# Editing a minibinder against human C11orf68

The target was human UPF0696 protein C11orf68: EDGFTAEHLAAEAMAADMDPWLVFDARTTPATELDAWLAKYPPSQVTRYGDPGSPNSEPVGWIAVYGQGYSPNSGDVQGLQAAWEALQTSGRPITPGTLRQLAITHHVLSGKWLMHLAPGFKLDHAWAGIARAVVEGQLQVAKVSPRAKEGGRQVICVYTDDFTDRLGVLEADSAIRAAGIKCLLTYKPDVYTYLGIYRANRWHLCPTLYESRFQLGGSARGSRVLDRANNVELT

The starting design was an 80-residue minibinder: SETIEVTVTEETSPEEVAEEIVKALEEGAEKVRLTAYGREAIERALEAIIIVAKRLGYRITVTIEKEDGKTIITISLEKE

Computed backbone of the complex, before any changes:
Amino acid sequence: EDGFTAEHLAAEAMAADMDPWLVFDARTTPATELDAWLAKYPPSQVTRYGDPGSPNSEPVGWIAVYGQGYSPNSGDVQGLQAAWEALQTSGRPITPGTLRQLAITHHVLSGKWLMHLAPGFKLDHAWAGIARAVVEGQLQVAKVSPRAKEGGRQVICVYTDDFTDRLGVLEADSAIRAAGIKCLLTYKPDVYTYLGIYRANRWHLCPTLYESRFQLGGSARGSRVLDRANNVELT
Amino acid sequence: SETIEVTVTEETSPEEVAEEIVKALEEGAEKVRLTAYGREAIERALEAIIIVAKRLGYRITVTIEKEDGKTIITISLEKE
């Protein structure tokens, strides 16, 4: 029952990253083909391991949409991980500023807005809206997890280039809201993901930098965003 | 209202703007309004706001709007 320890979760994440992805790549595929692709591969029906009756016959780690402007650049992840290992054995204090500086030094600056939704119409509708926003150029890249055999919520990740660029992160939040998304969003820099730092960690770090809550009629963005590191609420 | 106006540019020091904001609030200003045009100026304005928030030690509310192609950033205090 506690079979989903940190070790098990890390192994499953690694396996998903290494299994095939279903990708709509706007750089090589006409935008007019998007609706058919979305209809063929709704995330609530694409199964992690290719179950009978699903649209996929092989394992699928992630379903992704790449925008016209997507340029993959993970930065110096190996250097980041090596520096992190050295810091852990150095006795030096580890703070949010430490992680920020590591990310800057090694150019691992990407991050993502996250939303968790149960399988079904709401998930598929949200994904379709995000996918269209990516193809139309309001967002750059997004992915969604396939349906797991044990059930549970699936995750949509909407990426941004630079978590230190507060305006860019806020613009992505606005684009997500414009696509009709009303659920809670949380923002996590990729540096925390690459280093395996989750909510429960021994340094009491908070990997979530921002929370976004939908706000009807209040702001032009359609949301309230809390900067959790600096205790600033944007409206 | 009694609002202090500050213009932020690409050459503005966020540290100096933050000190100006803190001084204005200590002297009784109810709102501080920053005007910025362009991505670099806006980033500097937001950096100044972070400095102010850390210096004051409590949550502040920031409203961001566009007016005549410029970004208007309003800081309001919210006391605990």
């Amino acid at each position: 029952e506690d079979g989903f320890t940190a070790e098990h979760l890390a192994a499953e994440a690694m396996a998903a990253d290494m299994d095939p992805w279903l990708v709509f790549d706007a750089r090589t595929t006409p935008a007019t083909e998007l609706d058919a692709w979305l209809a063929k591969y709704p995330p609530s029906q694409v199964t992690r391991y290719g179950d009978p009756g699903s649209p996929n016959s092989e394992p699928v780690g992630w379903i992704a949409v790449y925008g016209q402007g997507y340029s993959p650049n993970s930065g110096d992840v190996q250097g980041l991980q090596a520096a992190w290992e050295a810091l852990q054995t150095s006795g030096r204090p580890i703070t949010p500023g430490t992680l920020r500086q590591l990310a800057i030094t090694h150019h691992v600056l990407s991050g993502k807005w996250l939303m968790h939704l149960a399988p079904g119409f709401k998930l598929d509708h949200a994904w379709a809206g995000i996918a269209r926003a990516v193809v139309e150029g309001q967002l750059q890249v997004a992915k969604v997890s396939p349906r797991a055999k044990e059930g549970g919520r699936q995750v949509i990740c909407v990426y941004t280039d630079d978590f230190t660029d507060r305006l860019g992160v806020l613009e992505a939040d606005s684009a997500i809201r414009a696509a009709g998304i009303k659920c809670l969003l949380t923002y996590k820099p990729d540096v925390y993901t690459y280093l395996g730092i989750y909510r429960a960690n021994r340094w009491h770090l908070c990997p979530t930098l921002y929370e976004s809550r939908f706000q009807l009629g209040g702001s032009a963005r359609g949301s309230r965003v809390l900067d959790r590191a600096n205790n600033v609420e944007l409206t | 209202s009694e609002t202090i106006e500050v213009t932020v540019t690409e050459e503005t020091s966020p540290e100096e703007v933050a000190e100006e904001i803190v001084k204005a609030l200590e002297e009784g200003a109810e709102k501080v309004r920053l005007t910025a045009y362009g991505r670099e100026a806006i980033e500097r304005a937001l950096e100044a706001i972070i400095i102010v928030a850390k210096r004051l030690g409590y949550r502040i509310t920031v409203t961001i709007e566009k007016e005549d192609g410029k970004t208007i950033i309003t800081i309001s205090l919210e006391k605990e």

The site on the target combined a strand running from Asn231 to Thr235 with neighbouring helices and loops. Charged side chains, including Arg100, Asp162, Asp165 and Arg166, lay among the nonpolar Leu167, Val232 and Leu234. All structures and outcomes here were computed, not measured, with each effect judged by comparing predicted interfaces.

## Candidate 1: Leu66, Arg67 and Tyr73

The starting binder had no reliable pose, so its contacts could not be assigned. Its third strand received leucine in place of Lys66 and arginine in place of Glu67, and its fourth strand tyrosine in place of Ile73. The combination was predicted to be neutral and was dropped. The model still could not place the binder.

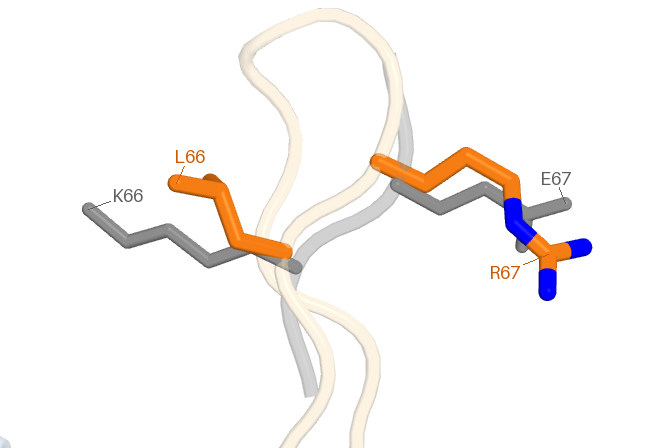
The Leu66 and Arg67 edits, with old side chains gray and new ones orange; target residues, otherwise blue, are too distant to appear. These views use one predicted model apiece and draw its polar contacts as dashes; the discussion ignores those that don't recur across predictions.

## Candidate 2: Phe60, Ile62 and Tyr73

The starting design next took phenylalanine in place of Ile60 and isoleucine in place of Val62, both on the third strand, plus tyrosine in place of Ile73. By the model, it was no more likely to bind. The larger side chains produced no settled pose and were not kept.

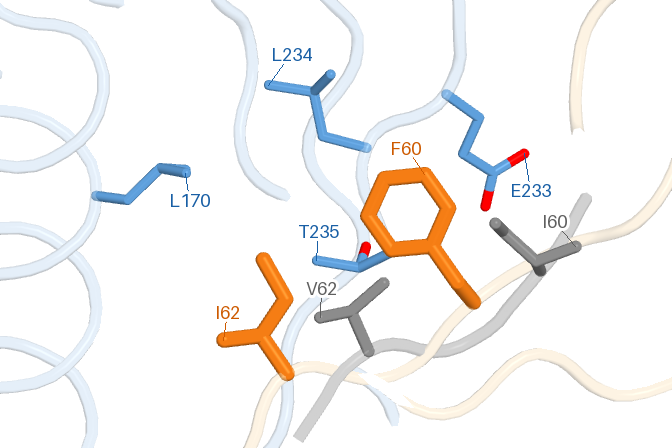
The Phe60 and Ile62 edits, with target Leu170, Glu233, Leu234 and Thr235.

## Candidate 3: Arg58, Lys59 and Tyr73

Here tyrosine in place of Ile73 accompanied two loop edits, arginine in place of Tyr58 and lysine in place of Arg59. Predicted binding stayed just as poor, and the starting design stood. Extra positive charge in the loop left the pose uncertain.

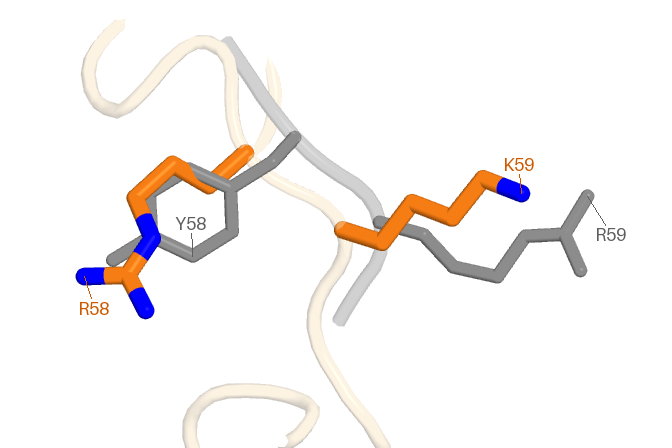
The Arg58 and Lys59 edits, with no target residue near enough to draw.

## Candidate 4: Tyr54, Val61 and Tyr73

This candidate had tyrosine in place of Lys54 on the second helix, valine in place of Thr61 on the third strand, and tyrosine in place of Ile73. The set was neutral in the prediction and was discarded. Without a trustworthy pose, there were no contacts to interpret.

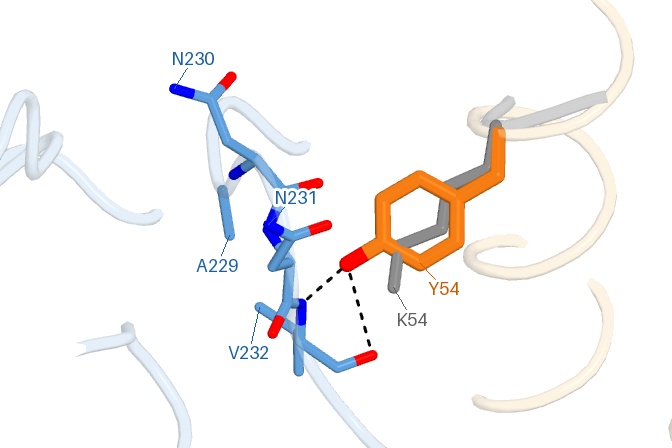
The Tyr54 edit, with target Ala229, Asn230, Asn231 and Val232.

## Candidate 5: Phe50 and Tyr73

Phenylalanine in place of Ile50, on the second helix, was paired with tyrosine in place of Ile73. The binder was predicted to bind far better and became the best design so far.

It now had a defined pose, with Phe50 resting against target Arg166, Asp227, Asn230 and Val232. Tyr73 made no consistent contact and had not rescued earlier candidates. The broad ring at position 50 therefore probably helped seat the helix, although a contribution from the tyrosine could not be excluded.

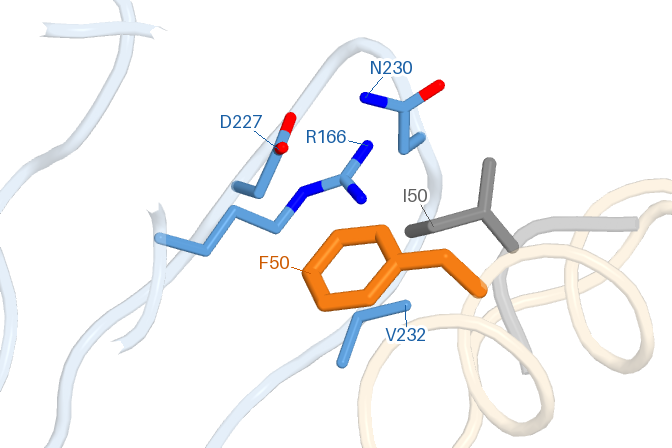
The Phe50 edit, with target Arg166, Asp227, Asn230 and Val232.

## Candidate 6: Ser38

The only edit was serine in place of Gly38, a loop residue with no stable target contact. It was predicted to be strongly deleterious, so glycine stayed.

Serine made no lasting contact either. Elsewhere, binder Leu46 lost target Arg166 and binder Ile64 lost target Leu234, while binder Arg59 and Glu80 gained hydrogen bonds to target Asn231. Glycine allows backbone angles that other residues resist, so it may have been needed to position the helix that follows.

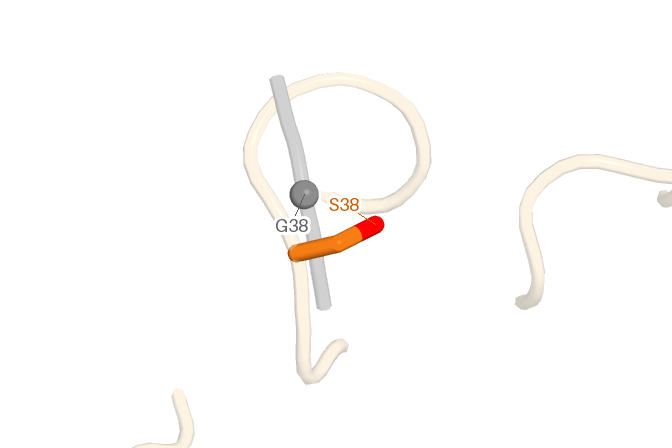
The Ser38 edit, with no target residue within drawing range.

## Candidate 7: Ile50 and Val71

Isoleucine went in place of Phe50, which had touched target Arg166, Asp227, Asn230 and Val232, and valine in place of Thr71, a fourth-strand residue without a regular partner. The model found this version far less likely to bind, and it was set aside. No reliable pose remained. Losing the ring was the likelier cause, though both edits came together.

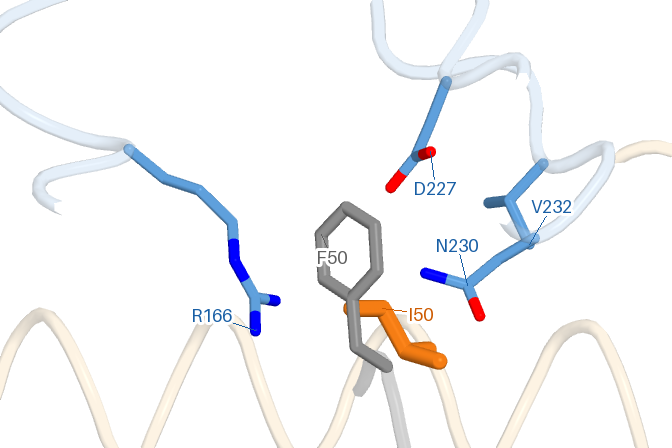
The Ile50 edit, with target Arg166, Asp227, Asn230 and Val232.

## Candidate 8: Ile50 and Leu64

Isoleucine in place of Phe50 now came with leucine in place of Ile64, a third-strand residue lying against target Arg221 and Leu234. Predicted binding was much worse, and neither edit was kept.

Ile50 reached only target Arg166 and Asn230. Leu64 retained the backbone hydrogen bond to target Thr235 but lost target Leu234. Thinner packing at either position could have explained the decline.

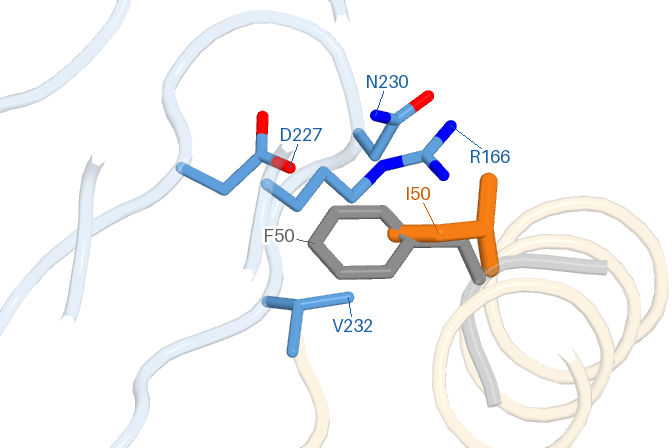
Isoleucine in place of Phe50, beside target Arg166, Asp227, Asn230 and Val232.

## Candidate 9: Trp46 and Arg61

Tryptophan went in place of Leu46, a second-helix residue touching target Arg166 and Leu167, and arginine in place of Thr61, which grazed target Glu233 and Thr235. The pair was predicted to be roughly neutral and was not adopted.

Trp46 lay against target Arg166 and Leu234, and Arg61 formed a salt bridge with target Glu233. Binder Arg39 exchanged target Leu167 and Glu171 for Asp162 and Thr164. Binder Glu43 gained a salt bridge to target Arg100, while binder Ile42 lost target Leu167. Gains and losses may have cancelled.

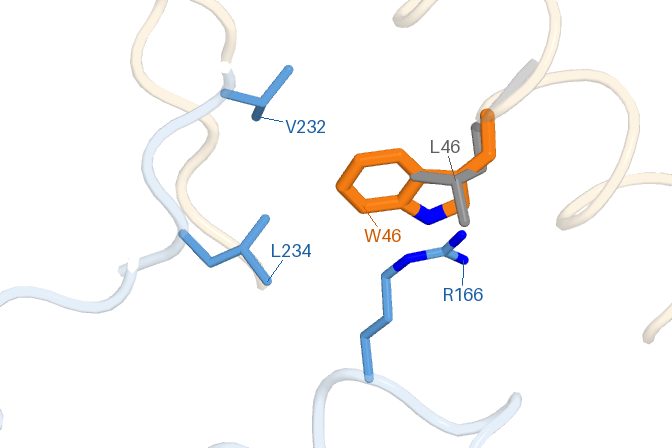
The Trp46 edit, with target Arg166, Val232 and Leu234.

## Candidate 10: Trp46, Met50 and Arg66

This candidate carried tryptophan in place of Leu46, methionine in place of Phe50 and arginine in place of Lys66. Both old helix residues had touched target Arg166, whereas the lysine had no steady partner. The edits were predicted to be beneficial, and all were carried forward.

The pose shifted. Trp46 met target Arg166 and Leu234, Met50 touched target Asn230, and Arg66 formed a salt bridge with target Asp165 while leaning on Leu167. Binder Arg39, Ile42 and Glu43 changed contacts as in candidate 9, so that rearrangement alone seemed insufficient. The Arg66 charge pair, or a flexible methionine accommodating the tryptophan one turn away, may have made the difference.

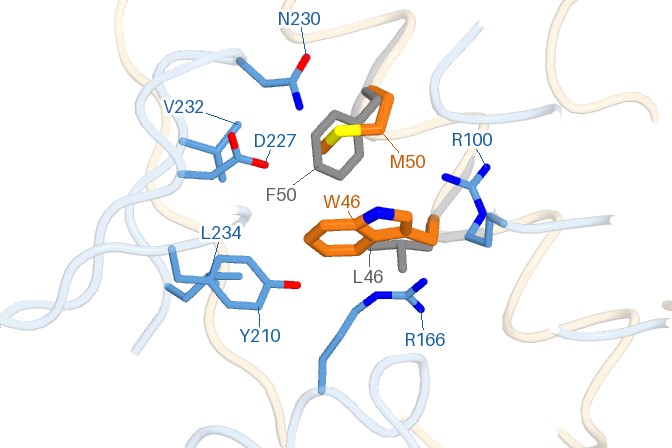
The Trp46 and Met50 edits, with target residues including Arg166, Asn230 and Leu234.

## Candidate 11: Leu46, Ile50 and Lys66

The edits were leucine in place of Trp46, isoleucine in place of Met50 and lysine in place of Arg66. Together, the old residues had contacted target Asp165, Arg166, Leu167, Asn230 and Leu234. The result was predicted to bind far worse and was rejected.

Ile50 still touched target Asn230, but Leu46 missed target Leu234, and Lys66 made no salt bridge to target Asp165. Binder Tyr73 also lost a hydrogen bond to target Arg166. Side-chain reach and shape probably mattered, since lysine preserved the charge without preserving the pairing.

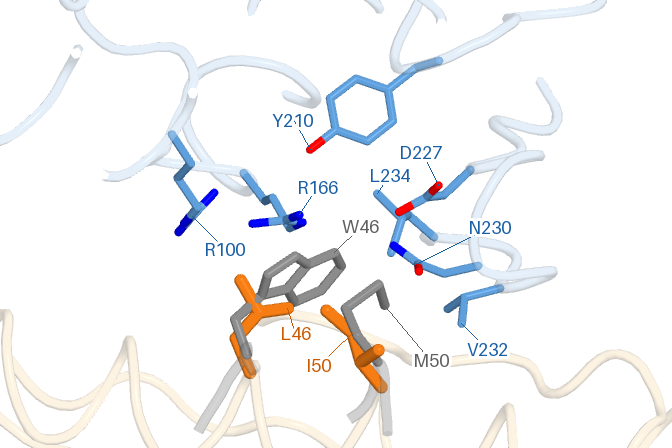
The Leu46 and Ile50 edits, with target residues including Arg166, Asn230 and Leu234.

## Candidate 12: Arg20, Val61 and Ile71

The binder received arginine in place of Glu20 on its first helix, valine in place of Thr61 and isoleucine in place of Thr71. Of these, only Thr61 had brushed the target, at Glu233 and Thr235. By the model, binding became slightly more likely, making this the best design so far. Val61 kept the same glancing contacts and the others gained none, leaving the small benefit unexplained.

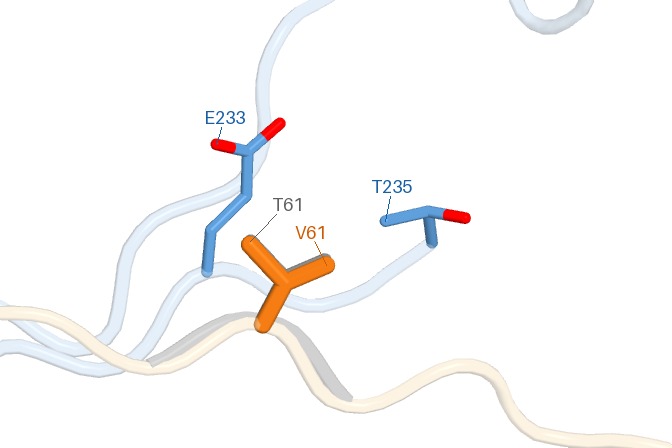
The Val61 edit, with target Glu233 and Thr235.

## Candidate 13: Asp46 and His66

Aspartate went in place of Trp46, which had covered target Arg166 and Leu234, and histidine in place of Arg66, the partner of target Asp165. These edits were predicted to be highly deleterious and were dropped.

Asp46 scarcely reached target Arg166, and His66 kept only target Leu167. Binder Glu43 lost its salt bridges to target Arg100 and Arg166. A complementary charge apparently could not replace the tryptophan's surface, though the shorter, mostly uncharged histidine may have shared the blame.

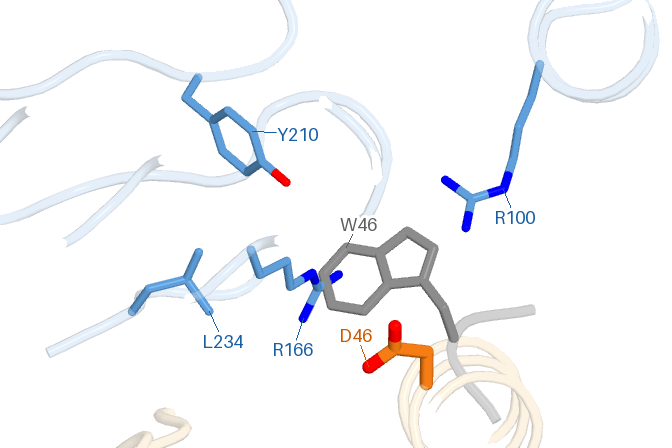
The Asp46 edit, with target Arg100, Arg166, Tyr210 and Leu234.

## Candidate 14: Tyr62 and Ile66

Tyrosine in place of Val62 came with isoleucine in place of Arg66. The valine had touched target Val232 and made backbone hydrogen bonds with target Glu233 and Thr235, while the arginine had paired with target Asp165. Modelled binding was far worse, and the edits were not retained. The pose became uncertain, perhaps because tyrosine crowded the paired strands, the salt bridge was gone, or both.

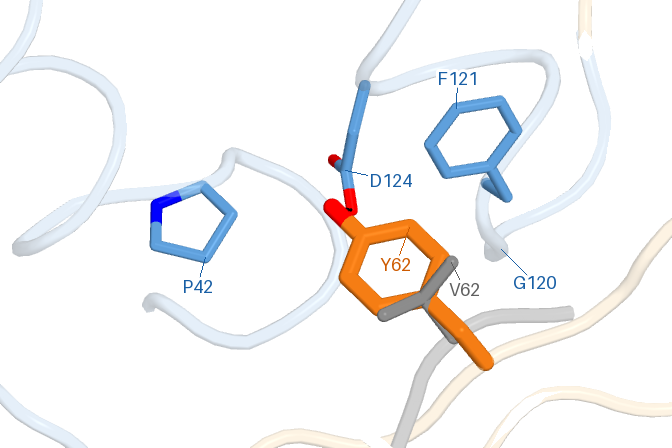
The Tyr62 edit, with the old binder overlaid on the new pose, and target Pro42, Gly120, Phe121 and Asp124.

## The resulting design

Candidate 12 was the best overall, with a confidently modelled interface and far better predicted binding than the start. It carried Arg20, Trp46, Met50, Val61, Arg66, Ile71 and Tyr73.

Its sequence was: SETIEVTVTEETSPEEVAERIVKALEEGAEKVRLTAYGREAIERAWEAIMIVAKRLGYRIVVTIEREDGKIIYTISLEKE

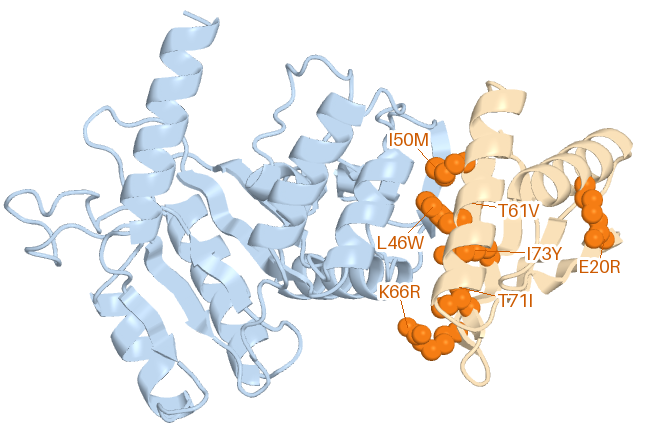
The whole complex, with the target pale blue, the binder pale orange and side chains that differ from the start as orange spheres.

## What this target wants from a binder

The predictions favored a strand and a helix working together. Binder Ile60, Val62 and Ile64 paired their backbones with the target strand from Asn231 to Thr235 and supplied branched, nonpolar packing. On the helix, the preferred combination was a large aromatic at 46 with methionine at 50, while phenylalanine at 50 served alongside Leu46.

Around this core, the favored design matched charges: binder Arg39 and Arg66 met target Asp162 and Asp165, binder Glu43 and Glu47 met target Arg100, and binder Glu78 met target Arg224. Binder Tyr73 added a hydrogen bond to target Arg166.

The model argued against serine in place of Gly38, even without direct contact there. It also disfavored binders with isoleucine at 50, aspartate at 46, tyrosine at 62, leucine at 64 or a replacement for Arg66, although those warnings came from combined edits.